A minibinder for a bacterial DUF4910 domain-containing protein

The starting design is a 63-residue minibinder that joins a beta sheet of its target, a bacterial DUF4910 domain-containing protein. Every structure and binding outcome described here comes from computational prediction, not measurement.

Target sequence: AETDPWHTYRFLFMPGTIGAITWLARNRERVERVRHGLVLACAGDSGALTYKRSRRGDAEIDRAVRYVLRASGRAHTVVDFSPYGYDERQFCSPGFNLPVGSLTRTPYAGYPEYHTSADNPDFVSPEAMTDTLETLWEVTRVLEGNRRYLNLSPYGEPQLGRRGLYGSLGGRSDTKQTQMAMLWVLNLSDGEHSLLDIAEKSDLPFAIVAEAAQALRGAGLLKE

Starting design: SILDELDRLFRSHPDVEVTIGLRNGDEVLIVLRLNDDREYWRRLVRRFAERFPGRYSVRSYES

Backbone model:
Amino acid sequence: AETDPWHTYRFLFMPGTIGAITWLARNRERVERVRHGLVLACAGDSGALTYKRSRRGDAEIDRAVRYVLRASGRAHTVVDFSPYGYDERQFCSPGFNLPVGSLTRTPYAGYPEYHTSADNPDFVSPEAMTDTLETLWEVTRVLEGNRRYLNLSPYGEPQLGRRGLYGSLGGRSDTKQTQMAMLWVLNLSDGEHSLLDIAEKSDLPFAIVAEAAQALRGAGLLKE
Amino acid sequence: SILDELDRLFRSHPDVEVTIGLRNGDEVLIVLRLNDDREYWRRLVRRFAERFPGRYSVRSYES
Repeated sequence: AETDPWHTYRFLFMPGTIGAITWLARNRERVERVRHGLVLACAGDSGALTYKRSRRGDAEIDRAVRYVLRASGRAHTVVDFSPYGYDERQFCSPGFNLPVGSLTRTPYAGYPEYHTSADNPDFVSPEAMTDTLETLWEVTRVLEGNRRYLNLSPYGEPQLGRRGLYGSLGGRSDTKQTQMAMLWVLNLSDGEHSLLDIAEKSDLPFAIVAEAAQALRGAGLLKE
Repeated sequence: SILDELDRLFRSHPDVEVTIGLRNGDEVLIVLRLNDDREYWRRLVRRFAERFPGRYSVRSYES
């Protein structure tokens, strides 16, 4: 069976004796494999999360983090890229232009670099750090599940009841959301919409949209 | 293990890398700033790795 996850997750603890510039220089061959990146800095205090978008602005990581923060109801701010900050500035230099954003809990009124007092261990909140972990996890779930599918029966409405798709998933409330999600997935899966696009348009939870897509794929109604 | 291996490497090498998942797949880089509480970042990586048991490696990227 195929393994989960799809991606290779590489955690780098920086800066140590080398920083982002040196890492990039030593790992040139691996740069092409970097599909997404996230710098976590000053993420243990009790402040709200700030996401600074990659230089690209609309890379999948930028969209995934923004979606997770909004859908979960977390207090947050999303800001455009600027060349001031932490390690993301090096990954986002124009030559590398990697899709790397940063996630911080920063004080009100400025760039994270100028407000690094939150790095002080005395300000670390176990609750906030747990929330940061859960935020990271939720982002990885979106990255792992975000696929584009093609509806194999796009002319007219497929008969979902005849294929045994009703009532086979979740509880009553989950069943209704999953039924709506299946309709949304079938309608929008034209090769141009990812599941994240569908979750955003339908205002349904990403996990429910992904579950619906898996059920439809298992029934032979979708292909990747 | 991943905690034991990580503890050992952190004591002797500040430049630690943890890889979780298939070696040849597309990569997600997660950069953790060391001047935060290092023990806290260890615990974060531990909890992440526990969701993928048996699919990790730890090494110093300076050596």

The binder's first strand pairs with the target strand running from T8 to M14. Its second strand slots between that strand and the target's H36 to L40, hydrogen bonding through its backbone on both sides. Its second helix covers target F11 and F13 and leans against the target helix bearing L133 and W137. Swaps always name binder residues, and each design is compared with the parent, the best design so far.

The first design carries V18T. Binder V18, in the first strand, shares backbone hydrogen bonds with target F11. Predicted affinity falls. Threonine keeps the pairing and touches the F11 ring, so the likely cost is a hydroxyl placed in greasy surroundings.

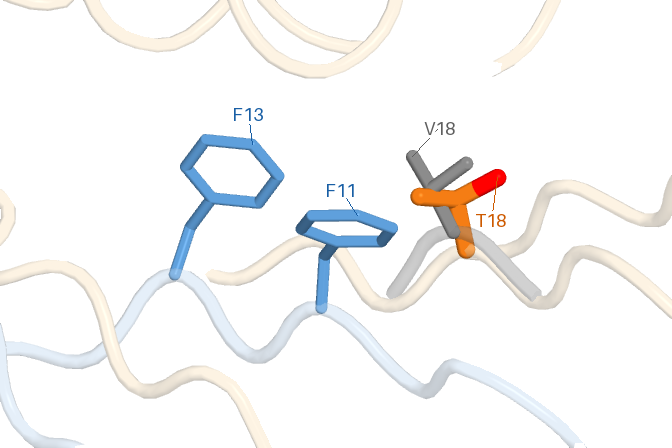
V18T beside target F11 and F13, with the old side chain gray, the new one orange and target residues blue. Dashes in these pictures mark polar contacts in a single prediction; the discussion ignores those that don't recur across predictions.

Next comes D26V/R59M. Binder D26 pairs with target T8 and rests against target R35, while binder R59, in the third strand, sits near the like charges of target R10 and R30. The pair is predicted to diminish binding. Valine adds contact with target W6 and H7, and methionine has no steady partner. Removing a repulsion ought to help, so the contacts leave this result unexplained.

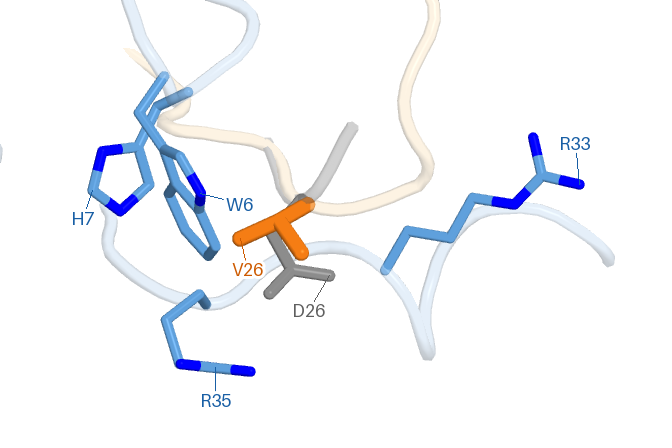
D26V with target W6, H7, R33 and R35.

E17R reverses a charge in the first strand, where the glutamate forms salt bridges with target R10 and R30. This design is less likely to bind, by the model. Arginine still touches target L12, but attraction to the target arginines becomes repulsion, which probably accounts for the loss.

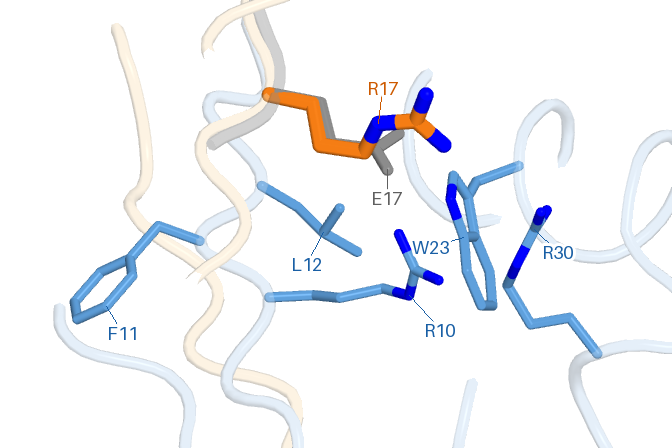
E17R among target R10, F11, L12, W23 and R30.

F52L/R55E alters the loop after the second helix. Binder F52 lies against target P5 and W137, and binder R55 only grazes target D4. Predicted binding is essentially unchanged, and the parent stays. Leucine keeps both neighbors and adds target Y9, while glutamate makes no lasting contact. An aromatic ring seems dispensable here.

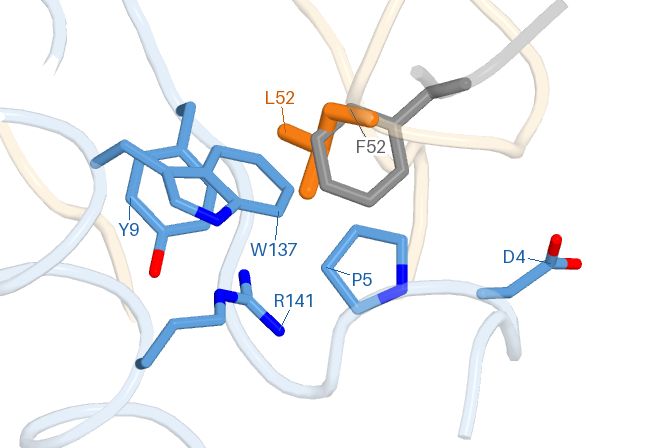
F52L near target D4, P5, Y9, W137 and R141.

V28A/L29Y changes the middle of the second strand. Binder V28 nestles among target H7, Y9, H36 and L143; on the opposite face, binder L29 meets target R10, W23, V34 and F91. Predicted affinity falls sharply. Alanine no longer reaches H7 or L143, and tyrosine trades F91 for target L12. A cavity on one face or crowding on the other could be responsible.

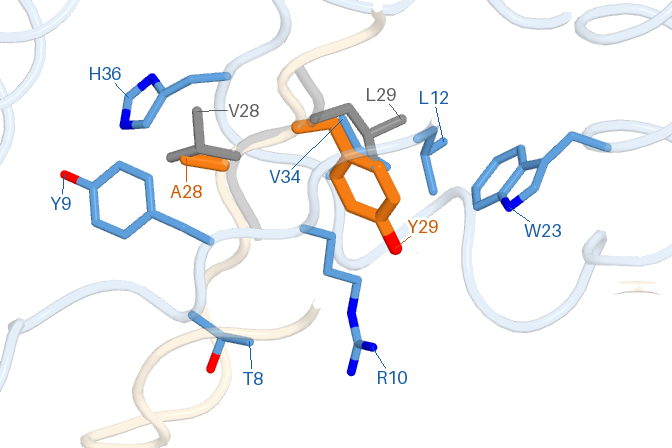
V28A/L29Y with target T8, Y9, R10, L12, W23, V34 and H36.

L32V lies farther along that strand, where the leucine pairs with target L12 and M14 and touches target F13 and L40. The swap is predicted to boost binding, and this design becomes the parent. Valine gives up L40 but keeps F13 and the pairing, while binder V18 settles against target F11. Beta-branched residues favor strands, and a smaller one may also let the neighbors fit better.

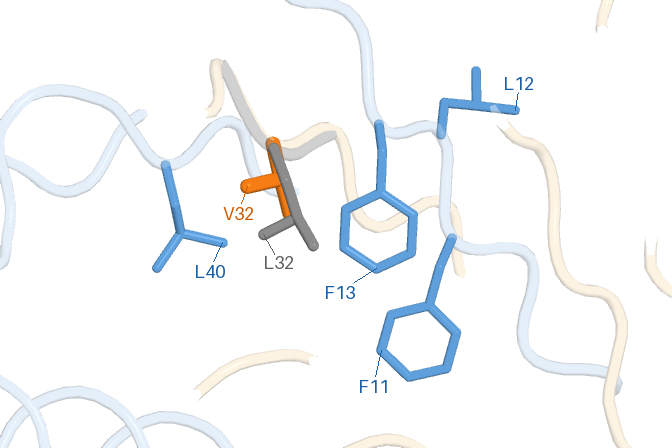
L32V with target F11, L12, F13 and L40.

E27D/V28L/R33Q stays on the second strand. Binder E27 forms salt bridges with target R10 and R33, binder V28 occupies its pocket by target L143, and binder R33 bridges to target D87. Predicted binding is greatly reduced. Aspartate bridges to target R10 and R30 instead, leucine keeps valine's neighbors, and glutamine replaces the D87 salt bridge with a hydrogen bond to its backbone. Altered charge pairing or a crowded pocket may matter, but no swap can be singled out.

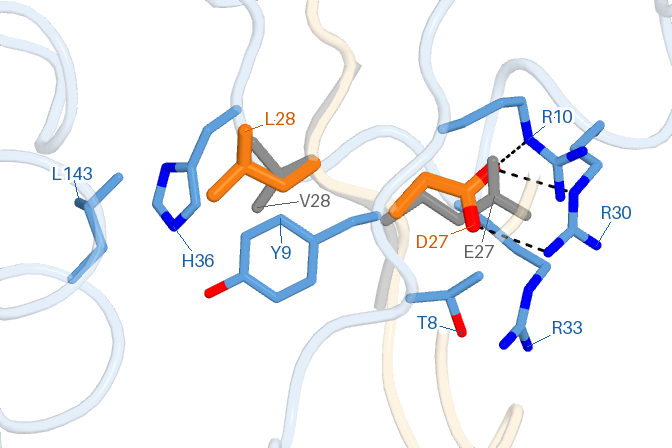
E27D/V28L with target T8, Y9, R10, R30, R33, H36 and L143.

I20L is a change of shape in the first strand, where the parent's isoleucine pairs with target Y9 through its backbone. The design is predicted to bind much more weakly. Leucine reaches target F11, but binder V18 loses that ring and binder L22 loses its hydrogen bond to target T8. These small shifts hardly explain so large a drop, which may depend on the surrounding sequence.

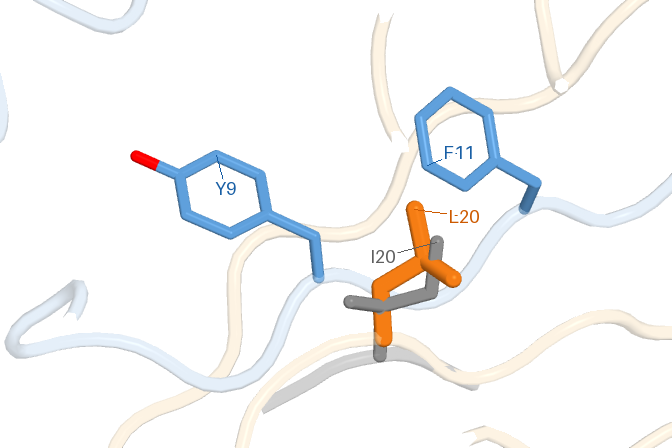
I20L beside target Y9 and F11.

In V16T/R43Y, binder V16 pairs with target F13 and touches its ring, while binder R43, in the second helix, just brushes target T130. By the model, this design is far less likely to bind. Threonine keeps the pairing but loses the ring, and tyrosine finds target L133. As with V18T, a hydroxyl may be unwelcome by the target's phenylalanines, though the tyrosine could share the blame.

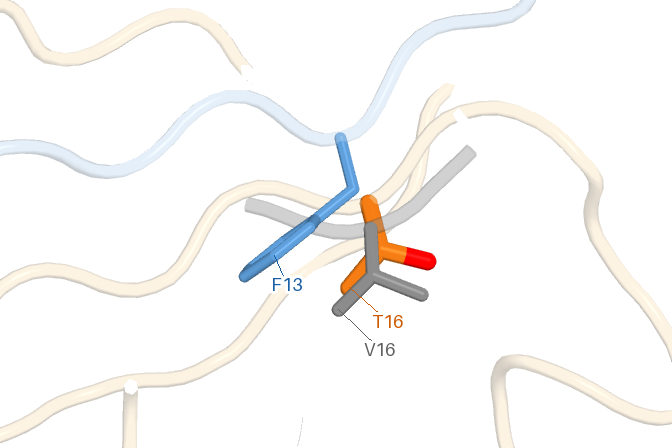
V16T beside target F13.

D15S/T19V/L22P spans the first strand and the loop beyond. Binder D15 hydrogen bonds to target T17 and I18, binder T19 to target R10, and binder L22, through its backbone, to target T8. Predicted affinity rises, and all three swaps pass into the parent. Serine makes only glancing contacts, valine rests against R10, and proline keeps the T8 bond while meeting target H7. Since the replaced side chains' hydrogen bonds vanish, the gain may come from a stiffer loop or from no longer stripping water off polar groups.

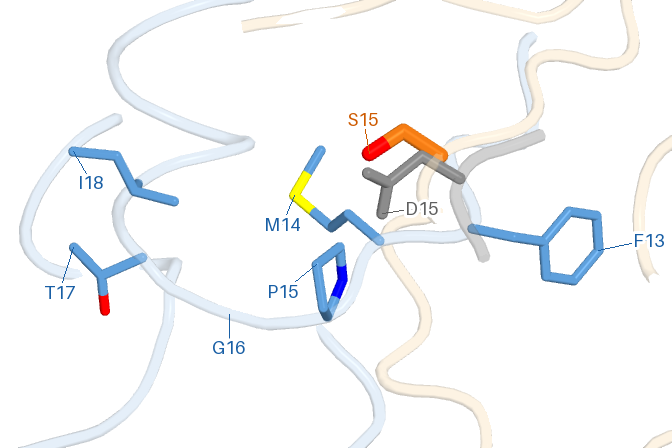
D15S with target F13, M14, P15, G16, T17 and I18.

I20L/D26R revisits two positions. Binder I20 still pairs with target Y9, and binder D26 now forms a salt bridge with target R35. Predicted binding is improved, making this the new parent. Leucine again reaches target F11, while arginine leaves R35 to lie along target W6 and H7 and hydrogen bond to the W6 backbone. Because I20L alone did badly in an earlier parent, arginine may supply the gain, or the reworked strand and loop may now accommodate leucine.

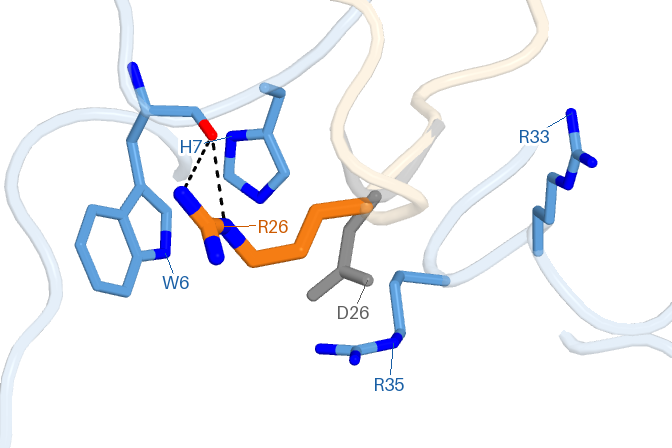
D26R with target W6, H7, R33 and R35.

L29F/L34M follows. Binder L29 contacts target R10, L12, V34 and F91, and binder L34 touches target F13 and pairs with target M14. Predicted affinity drops steeply. Phenylalanine adds target W23 and methionine adds side-chain contact with M14, yet binder W41 and L44 lose touch with target L136. Together with L29Y, this suggests that a ring is too bulky at position 29, although neither was tested alone.

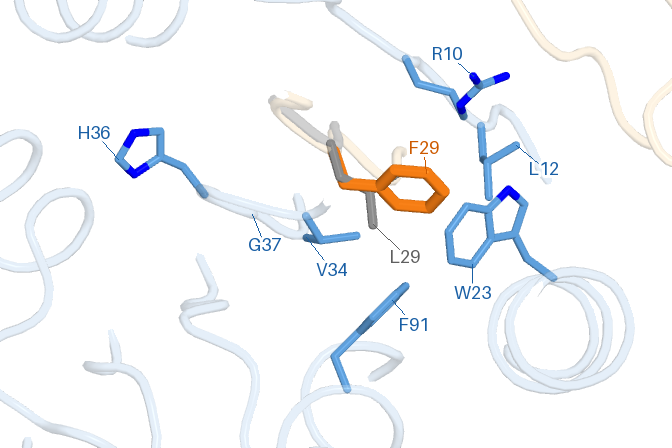
L29F among target R10, L12, W23, V34, H36, G37 and F91.

Y40D sits in the second helix, where the tyrosine spreads over target V124, P126, M129 and L133. It is predicted to diminish binding severely. Aspartate retains only M129. A short, charged side chain is probably a poor cover for this hydrophobic patch.

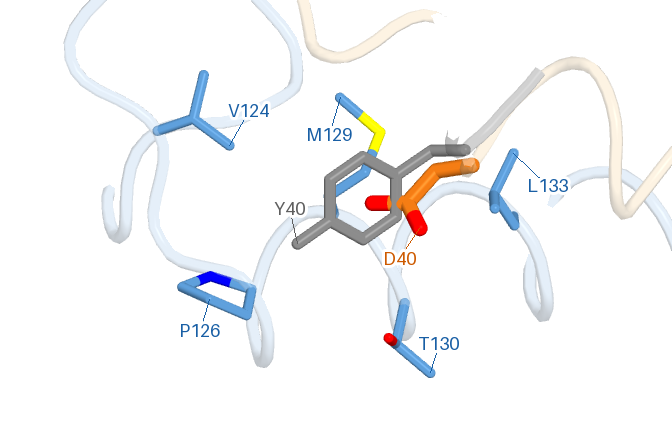
Y40D with target V124, P126, M129, T130 and L133.

V19M/P22Y/F52M replaces binder V19, which touches target R10, binder P22, which meets target P5 and H7, and binder F52, which lies by target P5, Y9 and E144. Predicted binding is strongly reduced. M19 adds target T8, Y22 exchanges P5 and H7 for target D4, and M52 loses E144. Since position 52 tolerated leucine earlier, losing the proline's rigidity or the valine's strand preference is a plausible, unproven cause.

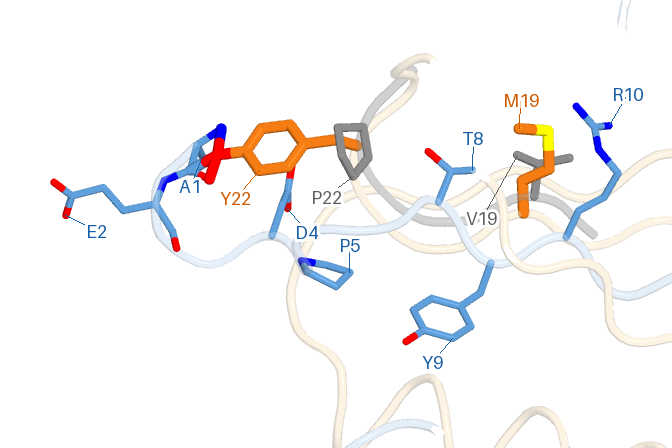
V19M/P22Y with target A1, E2, D4, P5, T8, Y9 and R10.

In F48N/F52L/S63T, binder F48 sits among target Y9, F11, W137 and T140, binder F52 lies by target P5, Y9 and E144, and binder S63 skims target I18 and T22. The design is predicted to bind far more weakly. Asparagine touches only target L133, leucine shifts to F11 and W137, and threonine meets target G19. Given the earlier tolerance of F52L, pulling the F48 ring out of its aromatic pocket is the likeliest reason.

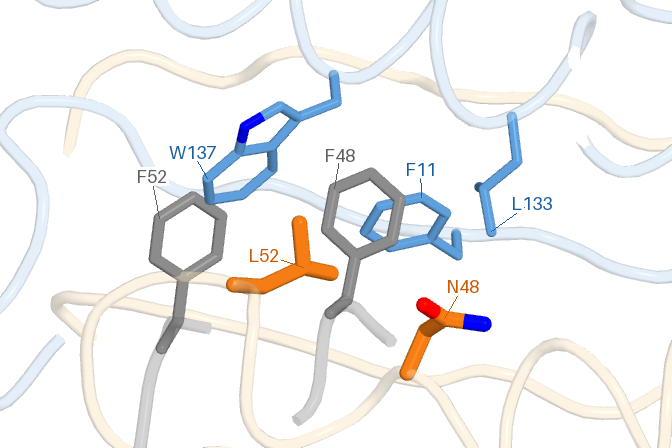
F48N/F52L with target F11, L133 and W137, the old binder superimposed on the new pose.

The best design overall carries D15S/T19V/I20L/L22P/D26R/L32V. It is predicted to bind much more tightly than the starting design, and its interface is modelled with confidence.

Final design: SILDELDRLFRSHPSVEVVLGPRNGREVLIVVRLNDDREYWRRLVRRFAERFPGRYSVRSYES

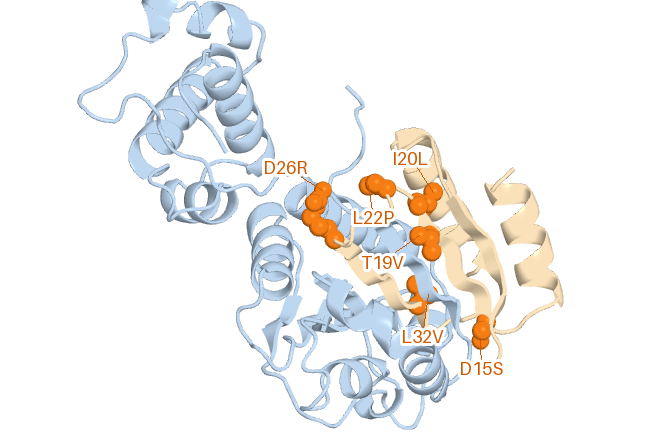
The whole final complex, with the target pale blue, the binder pale orange and side chains that differ from the start as orange spheres.

Against this target, the predictions favor a binder that completes the sheet, with positions 16 to 20 and 26 to 34 supplying backbone pairing. They favor compact hydrophobic side chains along those strands: valine at binder positions 16, 18 and 32 by target F11 and F13, valine at 28 and leucine at 29. Binder position 17 is best acidic, facing target R10, and the best design also keeps the salt bridges of binder E27 and R33. On the binder's helix, large aromatics suit position 40, over target M129 and L133, and probably 48, by target F11 and W137, while 52 appears more forgiving. Binder S15, V19, L20, P22 and R26 are supported only in combination.

The predictions argue against a positive charge at binder position 17 and against polar replacements at 18 and 40. Less certainly, they also disfavor polar residues at 16 and 48, resizing 28, and rings at 29.